The starting design is a 92-residue minibinder that lays a four-stranded sheet against a ketosteroid isomerase-like protein from Pseudonocardiaceae.

Target sequence: MERIGHVGLRTDIRDENTRPLSTFELVQSLLARLGAQDAEGLTRLFAPQVEWRATDPTSSRWRCGVRTRREIESFFLATFSALGLEGLTVRRLLVDGEDAVVLGTARWRTVATTAVHEADFVLSVSVHRGVVDEYWLMQETVDPPSGSEPVRMR

Starting binder sequence: MRVSDEELEELLREAARQFRKYLKRRGIEVESLKSKPKVFRDPEELIILIEYEVTLPDGTIQYWAVAVEVRRDDDDLELYILMIALYRERRR

Here is the predicted structure of the unmutated complex.
């Protein structure tokens, strides 16, 4: 087989149609859809049942528990109707096998009051079979961490 | 980044020490403390997410999340507390 005239064809080295998204790809899609406030698109990234944990000081309904896709969609629809996400900064994204952690800052505006709020967050997800099945959102709800200086050990 | 099991145990003990200092500064008296860590590794660092279950003397149970970044500088490990958040509280 001669391939001299075919040097630009590379779609066949990536099997776009037959593999699950990697953990990294799923997290990138999750973050992109959060930034676009795309509740329906977000929901499609989740498993039918998800272990859900959120540190939301204003809503205890979503602290812990198993959630269905419909409940997750309802959560995002309600969130985006109450809060406008004006900025989402990702400072770190680490992927370790099927797990990922995102460190970042979100700026949002309360729709009813127009008040702007900025909070640091940590998001941890687990991915199996190409979908997110664990979601743990931690948002800053107390004073900043003590000690901006590292603790040196040894 | 690679750490031995012994180094990880030391990191978890130090994280707990720092968290206890934080609670003390906030005037929170601790009757008992339980932890459940989850570790994320890349070549340059570790991130450790720790759930602390804090039992107060009055029976209140608080659930805190602590995010920690660890880097290696020469022979030393450096531990940074990235975030401390109370995310759940319940009464017995």
């Amino acid at each position: 087989m001669e391939r001299i005239g075919h040097v630009g064809l590379r779609t066949d080295i990536r099997d776009e149609n037959t593999r699950p998204l990697s953990t990294f790809e799923l997290v990138q899609s999750l973050l992109a859809r959060l930034g676009a406030q795309d509740a329906e698109g977000l929901t499609r990234l989740f498993a039918p049942q998800v272990e859900w944990r959120a540190t939301d000081p204003t809503s205890s309904r979503w602290r812990c528990g198993v959630r269905t896709r419909r409940e997750i969609e309802s959560f995002f629809l309600a969130t985006f109707s109450a809060l406008g996400l004006e900025g989402l900064t990702v400072r770190r994204l680490l992927v370790d096998g099927e797990d990922a952690v995102v460190l970042g800052t979100a700026r949002w505006r309360t729709v009813a009051t127009t008040a702007v709020h900025e909070a640091d967050f940590v998001l941890s997800v687990s991915v199996h079979r190409g979908v997110v099945d664990e979601y743990w959102l931690m948002q800053e709800t107390v004073d900043p961490p003590s000690g901006s200086e590292p603790v040196r050990m040894r | 980044m690679r750490v031995s099991d012994e180094e990880l145990e030391e990191l978890l003990r130090e994280a707990a020490r720092q968290f206890r200092k934080y609670l003390k500064r906030r005037g929170i008296e601790v009757e008992s403390l339980k932890s459940k860590p989850k570790v994320f590794r890349d070549p340059e660092e570790l991130i450790i997410l720790i759930e602390y279950e804090v039992t107060l003397p009055d029976g209140t149970i608080q659930y805190w999340a602590v995010a920690v970044e660890v880097r290696r500088d020469d022979d030393d490990l450096e531990l940074y507390i990235l975030m401390i958040a109370l995310y759940r509280e319940r009464r017995r």

The binder's sheet covers the target's Leu94, Val101, Val122, Trp136 and Met138, with salt bridges to Arg53, Arg92, Asp99 and Arg152 around them. Its fourth strand pairs with the target's tail at Val151 and Met153, which its first helix also touches.

All structures and binding effects here are predictions and may be mistaken. Each trial alters the binder and is compared with the reference, the best design so far.

## Trial 1: position 78

Glu78, on the fourth strand, forms a salt bridge with the target's Arg152. Is binding impaired by Glu78Leu?

Not at all; it is predicted to improve, and this becomes the reference. Leucine rests against the target's Pro150 and Arg152, and neighboring Leu79 gains contact with Met153. Nonpolar contact along the tail seems worth more than this salt bridge.

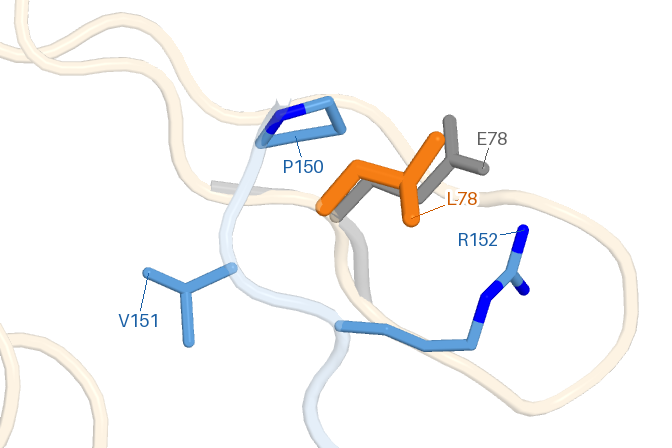
Glu78Leu beside Pro150, Val151 and Arg152, with the old side chain gray, the new one orange and target residues blue. These views use one predicted model apiece and draw its polar contacts as dashes; the text counts only contacts that most of the models share.

## Trial 2: positions 10 and 51

Helical Glu10 grazes the target's Met153, while Glu51, on the second strand, pairs with Arg53. Is the binder worse than the reference after Glu10Ser + Glu51Ala?

No, it is expected to bind about the same, so the reference stays. Ser10 remains peripheral, and Ala51 trades the salt bridge for contact with the target's Trp136, which may compensate.

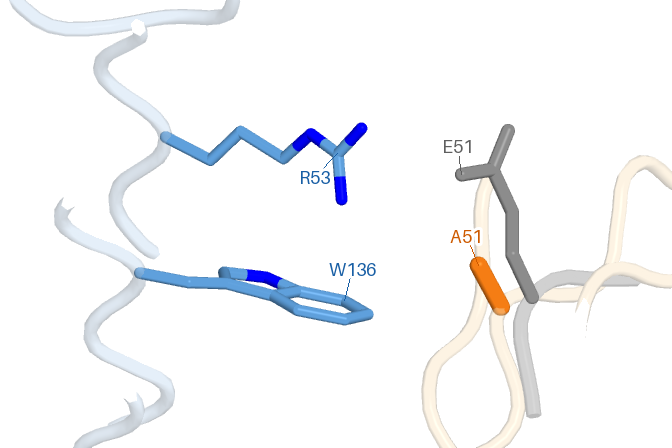
Glu51Ala with the target's Arg53 and Trp136.

## Trial 3: positions 51 and 80

Glu51 pairs with the target's Arg53, and fourth-strand Tyr80 leans on Pro150. Does binding survive Glu51Asn + Tyr80Ile intact?

No, predicted binding weakens. Asn51 meets Trp136 instead of Arg53, Ile80 still touches Pro150, and the binder's Tyr87 loses the target's Cys64. Since alanine at 51 was tolerated, the lost salt bridge alone is an unlikely explanation; either substitution could be responsible.

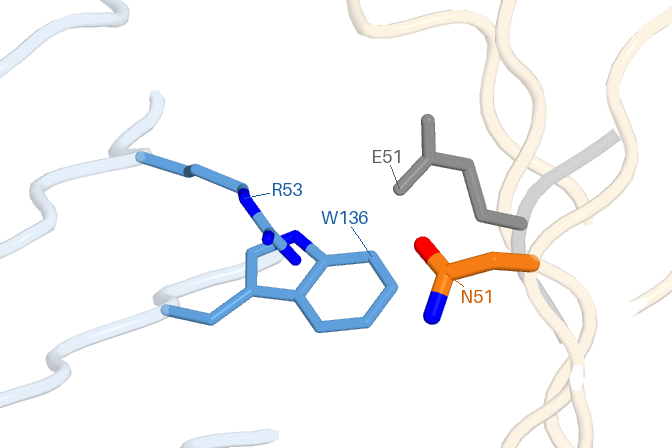
Glu51Asn with the target's Arg53 and Trp136.

## Trial 4: position 38

Lys38, on the first strand, forms a salt bridge with the target's Asp99 and a hydrogen bond with Ser126. Would Lys38His be expected to raise or lower binding?

Lower it, most likely. Histidine loses both partners and only brushes Trp136. Shorter and mostly uncharged, it probably cannot replace lysine's long reach and positive tip.

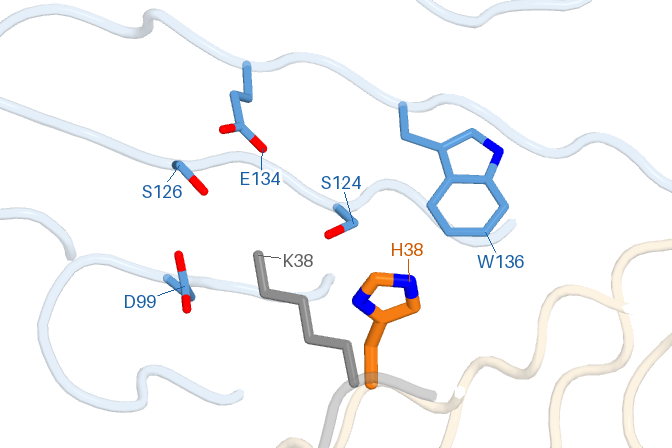
Lys38His with the target's Asp99, Ser124, Ser126, Glu134 and Trp136.

## Trial 5: positions 45 and 69

Glu45 and Glu69, on the second and third strands, both pair with the target's Arg92; Glu45 also touches Leu94. Does Glu45Lys + Glu69Gln improve recognition of the target?

No, predicted recognition worsens greatly. Lys45 keeps only Leu94, and Gln69 offers Arg92 a hydrogen bond. Removing both acids while placing a positive charge near arginine is the likely cost, though the substitutions cannot be separated.

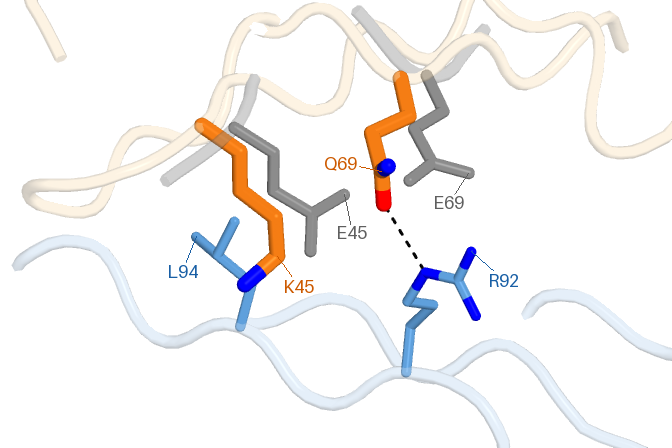
Glu45Lys + Glu69Gln with the target's Arg92 and Leu94.

## Trial 6: position 39

First-strand Val39 makes only glancing contact with the target's Asp96. Does Val39Asn affect how the binder binds?

It doesn't appear to in the prediction, and the reference stays. Asparagine is equally peripheral. The binder's Ile47 gains the target's Leu103 while Asp42 loses Leu94, suggesting only minor readjustment.

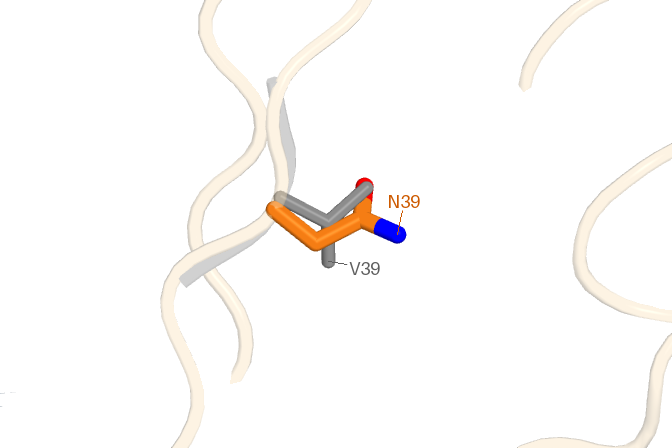
Val39Asn, with no target residue close enough to draw.

## Trial 7: positions 45 and 79

Glu45 contacts the target's Arg92 and Leu94. Fourth-strand Leu79 shares a backbone hydrogen bond with Val151 and lies against Met153. Is binding impaired by Glu45Phe + Leu79Glu?

Yes, severely, according to the prediction. The variant has no reliable placement on the target, so its contacts are unknown. Losing an acid beside Arg92 and putting charge beside nonpolar Met153 could each contribute.

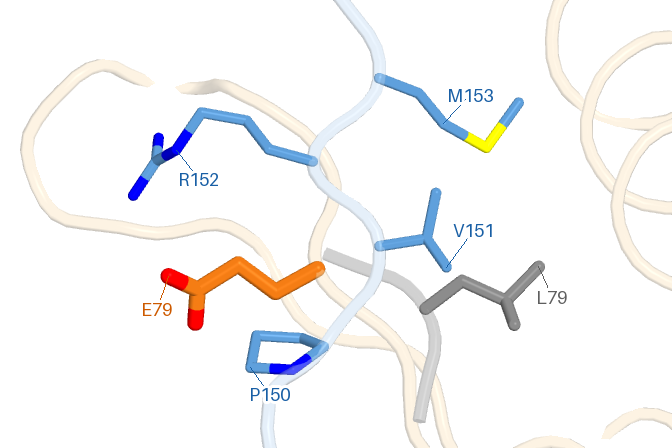
Leu79Glu laid onto the earlier design's pose, with the target's Pro150, Val151, Arg152 and Met153.

## Trial 8: positions 40 and 86

First-strand Phe40 covers the target's Asp99, Ala100 and Val101, and fourth-strand Leu86 makes a backbone hydrogen bond with Trp62. Is the binder worse after Phe40Gly + Leu86Ile?

Yes, it is predicted to bind far worse. Both new residues hardly reach the target, and new polar contacts from the binder's Lys38 and Arg41 do not make up the loss. Glycine plausibly leaves Val101 uncovered and loosens the strand, but the lost Trp62 bond may matter too.

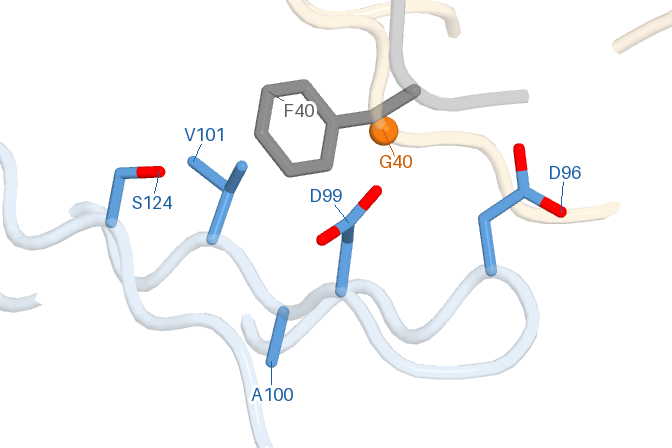
Phe40Gly with the target's Asp96, Asp99, Ala100, Val101 and Ser124.

## Trial 9: position 78

Leu78 rests against the target's Pro150 and Arg152. Does binding survive Leu78Ile intact?

Yes, predicted binding is intact but no better, so leucine stays. Isoleucine keeps Arg152 but loses Pro150, while the binder's Lys38 gains a salt bridge with Glu134. Nonpolar character seems to matter more here than exact shape.

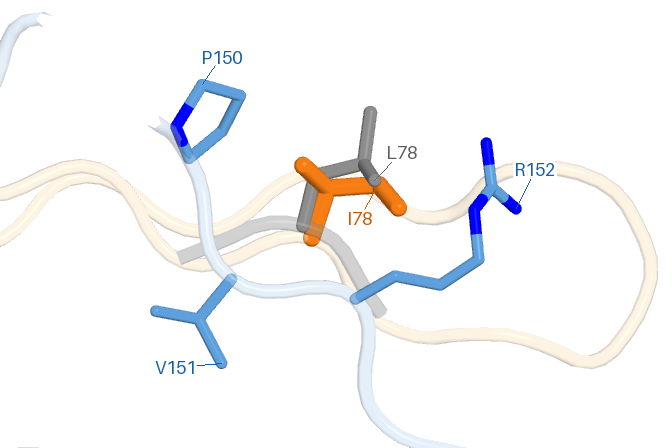
Leu78Ile with the target's Pro150, Val151 and Arg152.

## Trial 10: position 40

Phe40 spans the target's Asp99, Ala100 and Val101. Would Phe40Ile be expected to raise or lower binding?

Raise it, most likely, and this becomes the reference. Isoleucine contacts Leu94 and Val101, while the binder's Ile47 gains Leu103 and Ala85 gains Trp62. A compact, branched side chain probably fits this nonpolar patch better, even though Leu49 loses the target's Val122 and Glu69 loses its salt bridge with Arg92.

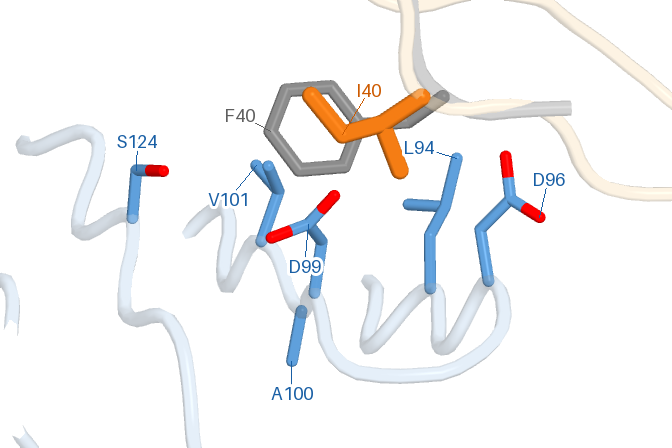
Phe40Ile with the target's Leu94, Asp96, Asp99, Ala100, Val101 and Ser124.

## Trial 11: positions 10 and 40

Glu10 skims the target's Met153, and Ile40 sits against Leu94 and Val101. Does Glu10Met + Ile40Glu improve recognition?

No, predicted recognition falls sharply. Met10 gains contact with Met153, but Glu40 lands near the target's Asp96 and Asp99, and the binder's Ile47 loses Val101 and Leu103. Charge repulsion disrupting the nonpolar patch is the likeliest explanation, although Glu40 is not tested alone.

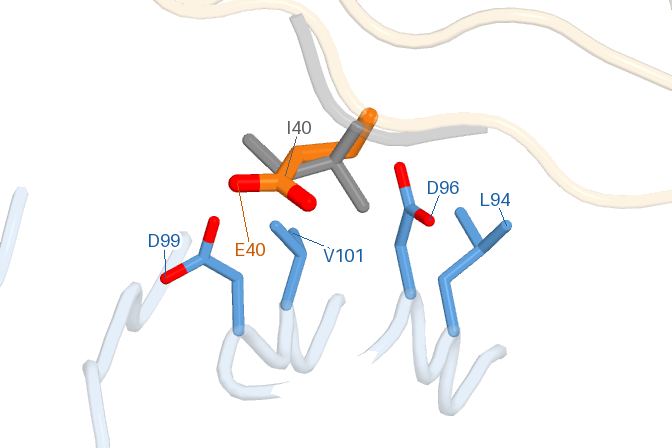
Ile40Glu with the target's Leu94, Asp96, Asp99 and Val101.

## Trial 12: positions 51 and 63

Glu51 pairs with the target's Arg53, while third-strand Tyr63 has no lasting target contact. Does Glu51Asp + Tyr63Asp affect binding?

It seems to: predicted binding improves, and both substitutions enter the reference. Asp51 keeps the salt bridge, Asp63 makes no stable contact, and the binder's Tyr87 gains a hydrogen bond to Arg53. The shorter acid may position that arginine better, but neither substitution can be credited alone.

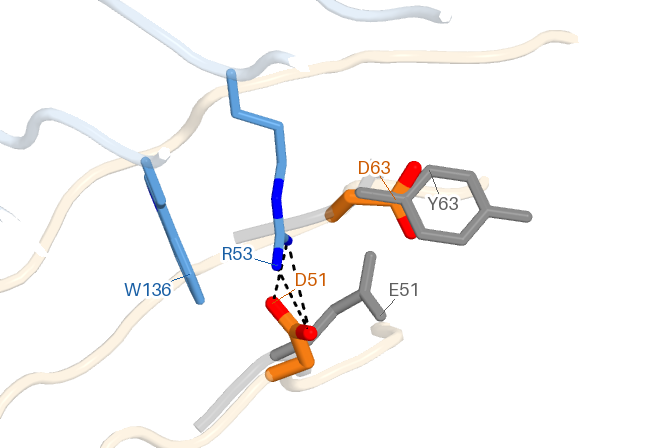
Glu51Asp + Tyr63Asp with the target's Arg53 and Trp136.

## Trial 13: position 77

Fourth-strand Leu77 shares a backbone hydrogen bond with the target's Met153. Is binding impaired by Leu77Gln?

Yes, the predicted loss is large. Gln77 contacts Arg152, and Leu78 takes over the bond to Met153. The binder's Glu14 and Gln18 lose Val151, and Lys38 loses close contact with Asp99. The strand pairing appears to slip, suggesting that leucine helps hold it in register.

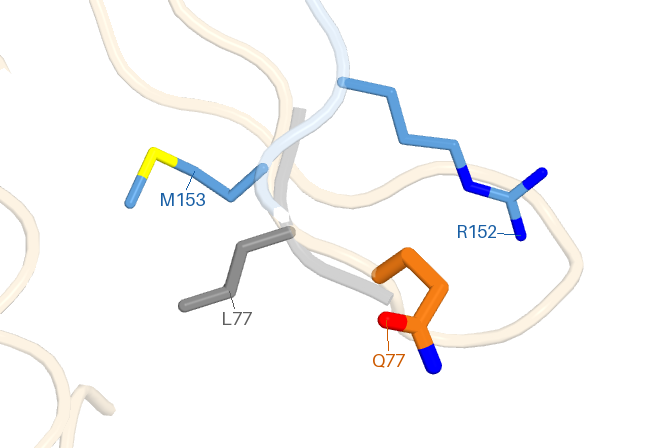
Leu77Gln with the target's Arg152 and Met153.

## Trial 14: position 88

Arg88, late in the fourth strand, only brushes the target's Cys64. Is the binder worse after Arg88Leu?

Yes, it is expected to bind worse. Leucine grazes the target's Arg63, and contacts shift elsewhere: the binder's Ala85 loses Trp62 and Glu44 loses Arg92, while Leu49 gains Met138. The faint contacts at 88 itself do not explain the result.

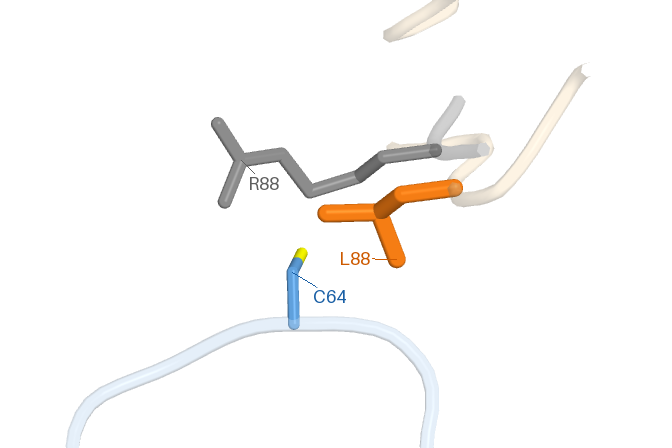
Arg88Leu with the target's Cys64.

## Trial 15: position 14

Glu14, on the first helix, lies against the target's Val151 and Met153. Does binding survive Glu14Gln intact?

Yes, predicted binding is unchanged, and the reference stays. Glutamine keeps both contacts, so side-chain shape probably matters more than charge beside these nonpolar residues.

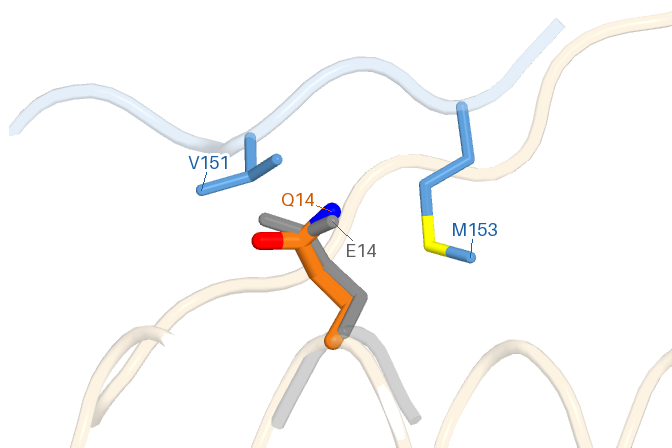
Glu14Gln with the target's Val151 and Met153.

## Trial 16: positions 42 and 85

First-strand Asp42 pairs with the target's Arg92 and touches Leu94; fourth-strand Ala85 meets Trp62. Would Asp42Gly + Ala85Gln be expected to raise or lower binding?

Neither; it would likely stay about the same, and the reference stands. Gly42 loses its salt bridge, as do Glu44 and Glu45. Gln85 keeps Trp62, reaches the target's Met138 and hydrogen-bonds to the Gln139 backbone. These gains and losses may cancel.

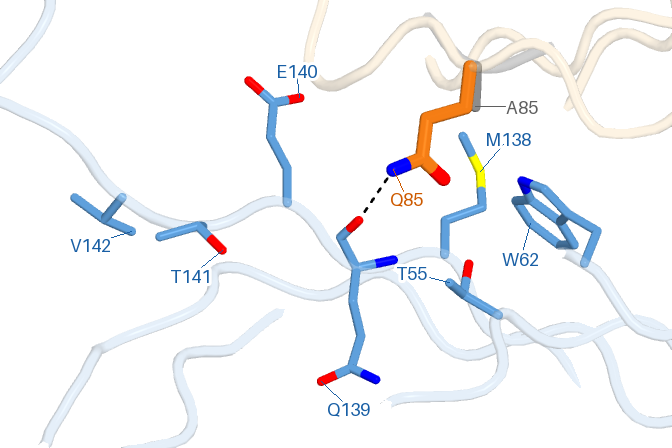
Ala85Gln with the target's Thr55, Trp62, Met138, Gln139, Glu140, Thr141 and Val142.

## What the predictions favor

The best design, from trial 12, carries Phe40Ile + Glu51Asp + Tyr63Asp + Glu78Leu. It is predicted to bind far better than the start, with a confidently modelled interface.

Final binder sequence: MRVSDEELEELLREAARQFRKYLKRRGIEVESLKSKPKVIRDPEELIILIDYEVTLPDGTIQDWAVAVEVRRDDDDLLLYILMIALYRERRR

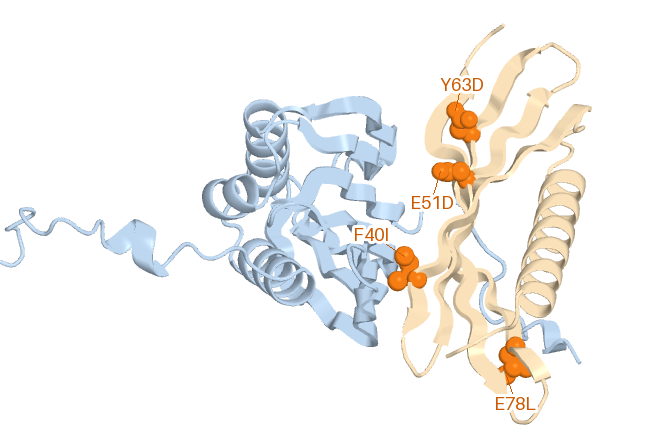
The whole final complex, with the target pale blue, the binder pale orange and side chains that differ from the start as orange spheres.

The predictions favor a nonpolar center, with the binder's Ile40 and Ile47 over the target's Leu94 and Val101, and Met83 against Val122 and Met138. Along the target's tail, they favor leucines at binder positions 77 and 79 for the strand pairing, and leucine or isoleucine at 78 beside Arg152.

Around the edge, they favor Lys38 facing the target's Asp99, acidic residues near Arg92, and Asp51 facing Arg53, tested together with Asp63. Not every salt bridge appears essential, and binder positions 10, 14 and 39 accept some change.

They disfavor glutamine at 77, histidine at 38 and leucine at 88. On the evidence of paired substitutions, they also argue against glycine or glutamate at 40, glutamate at 79, and lysine or phenylalanine at 45.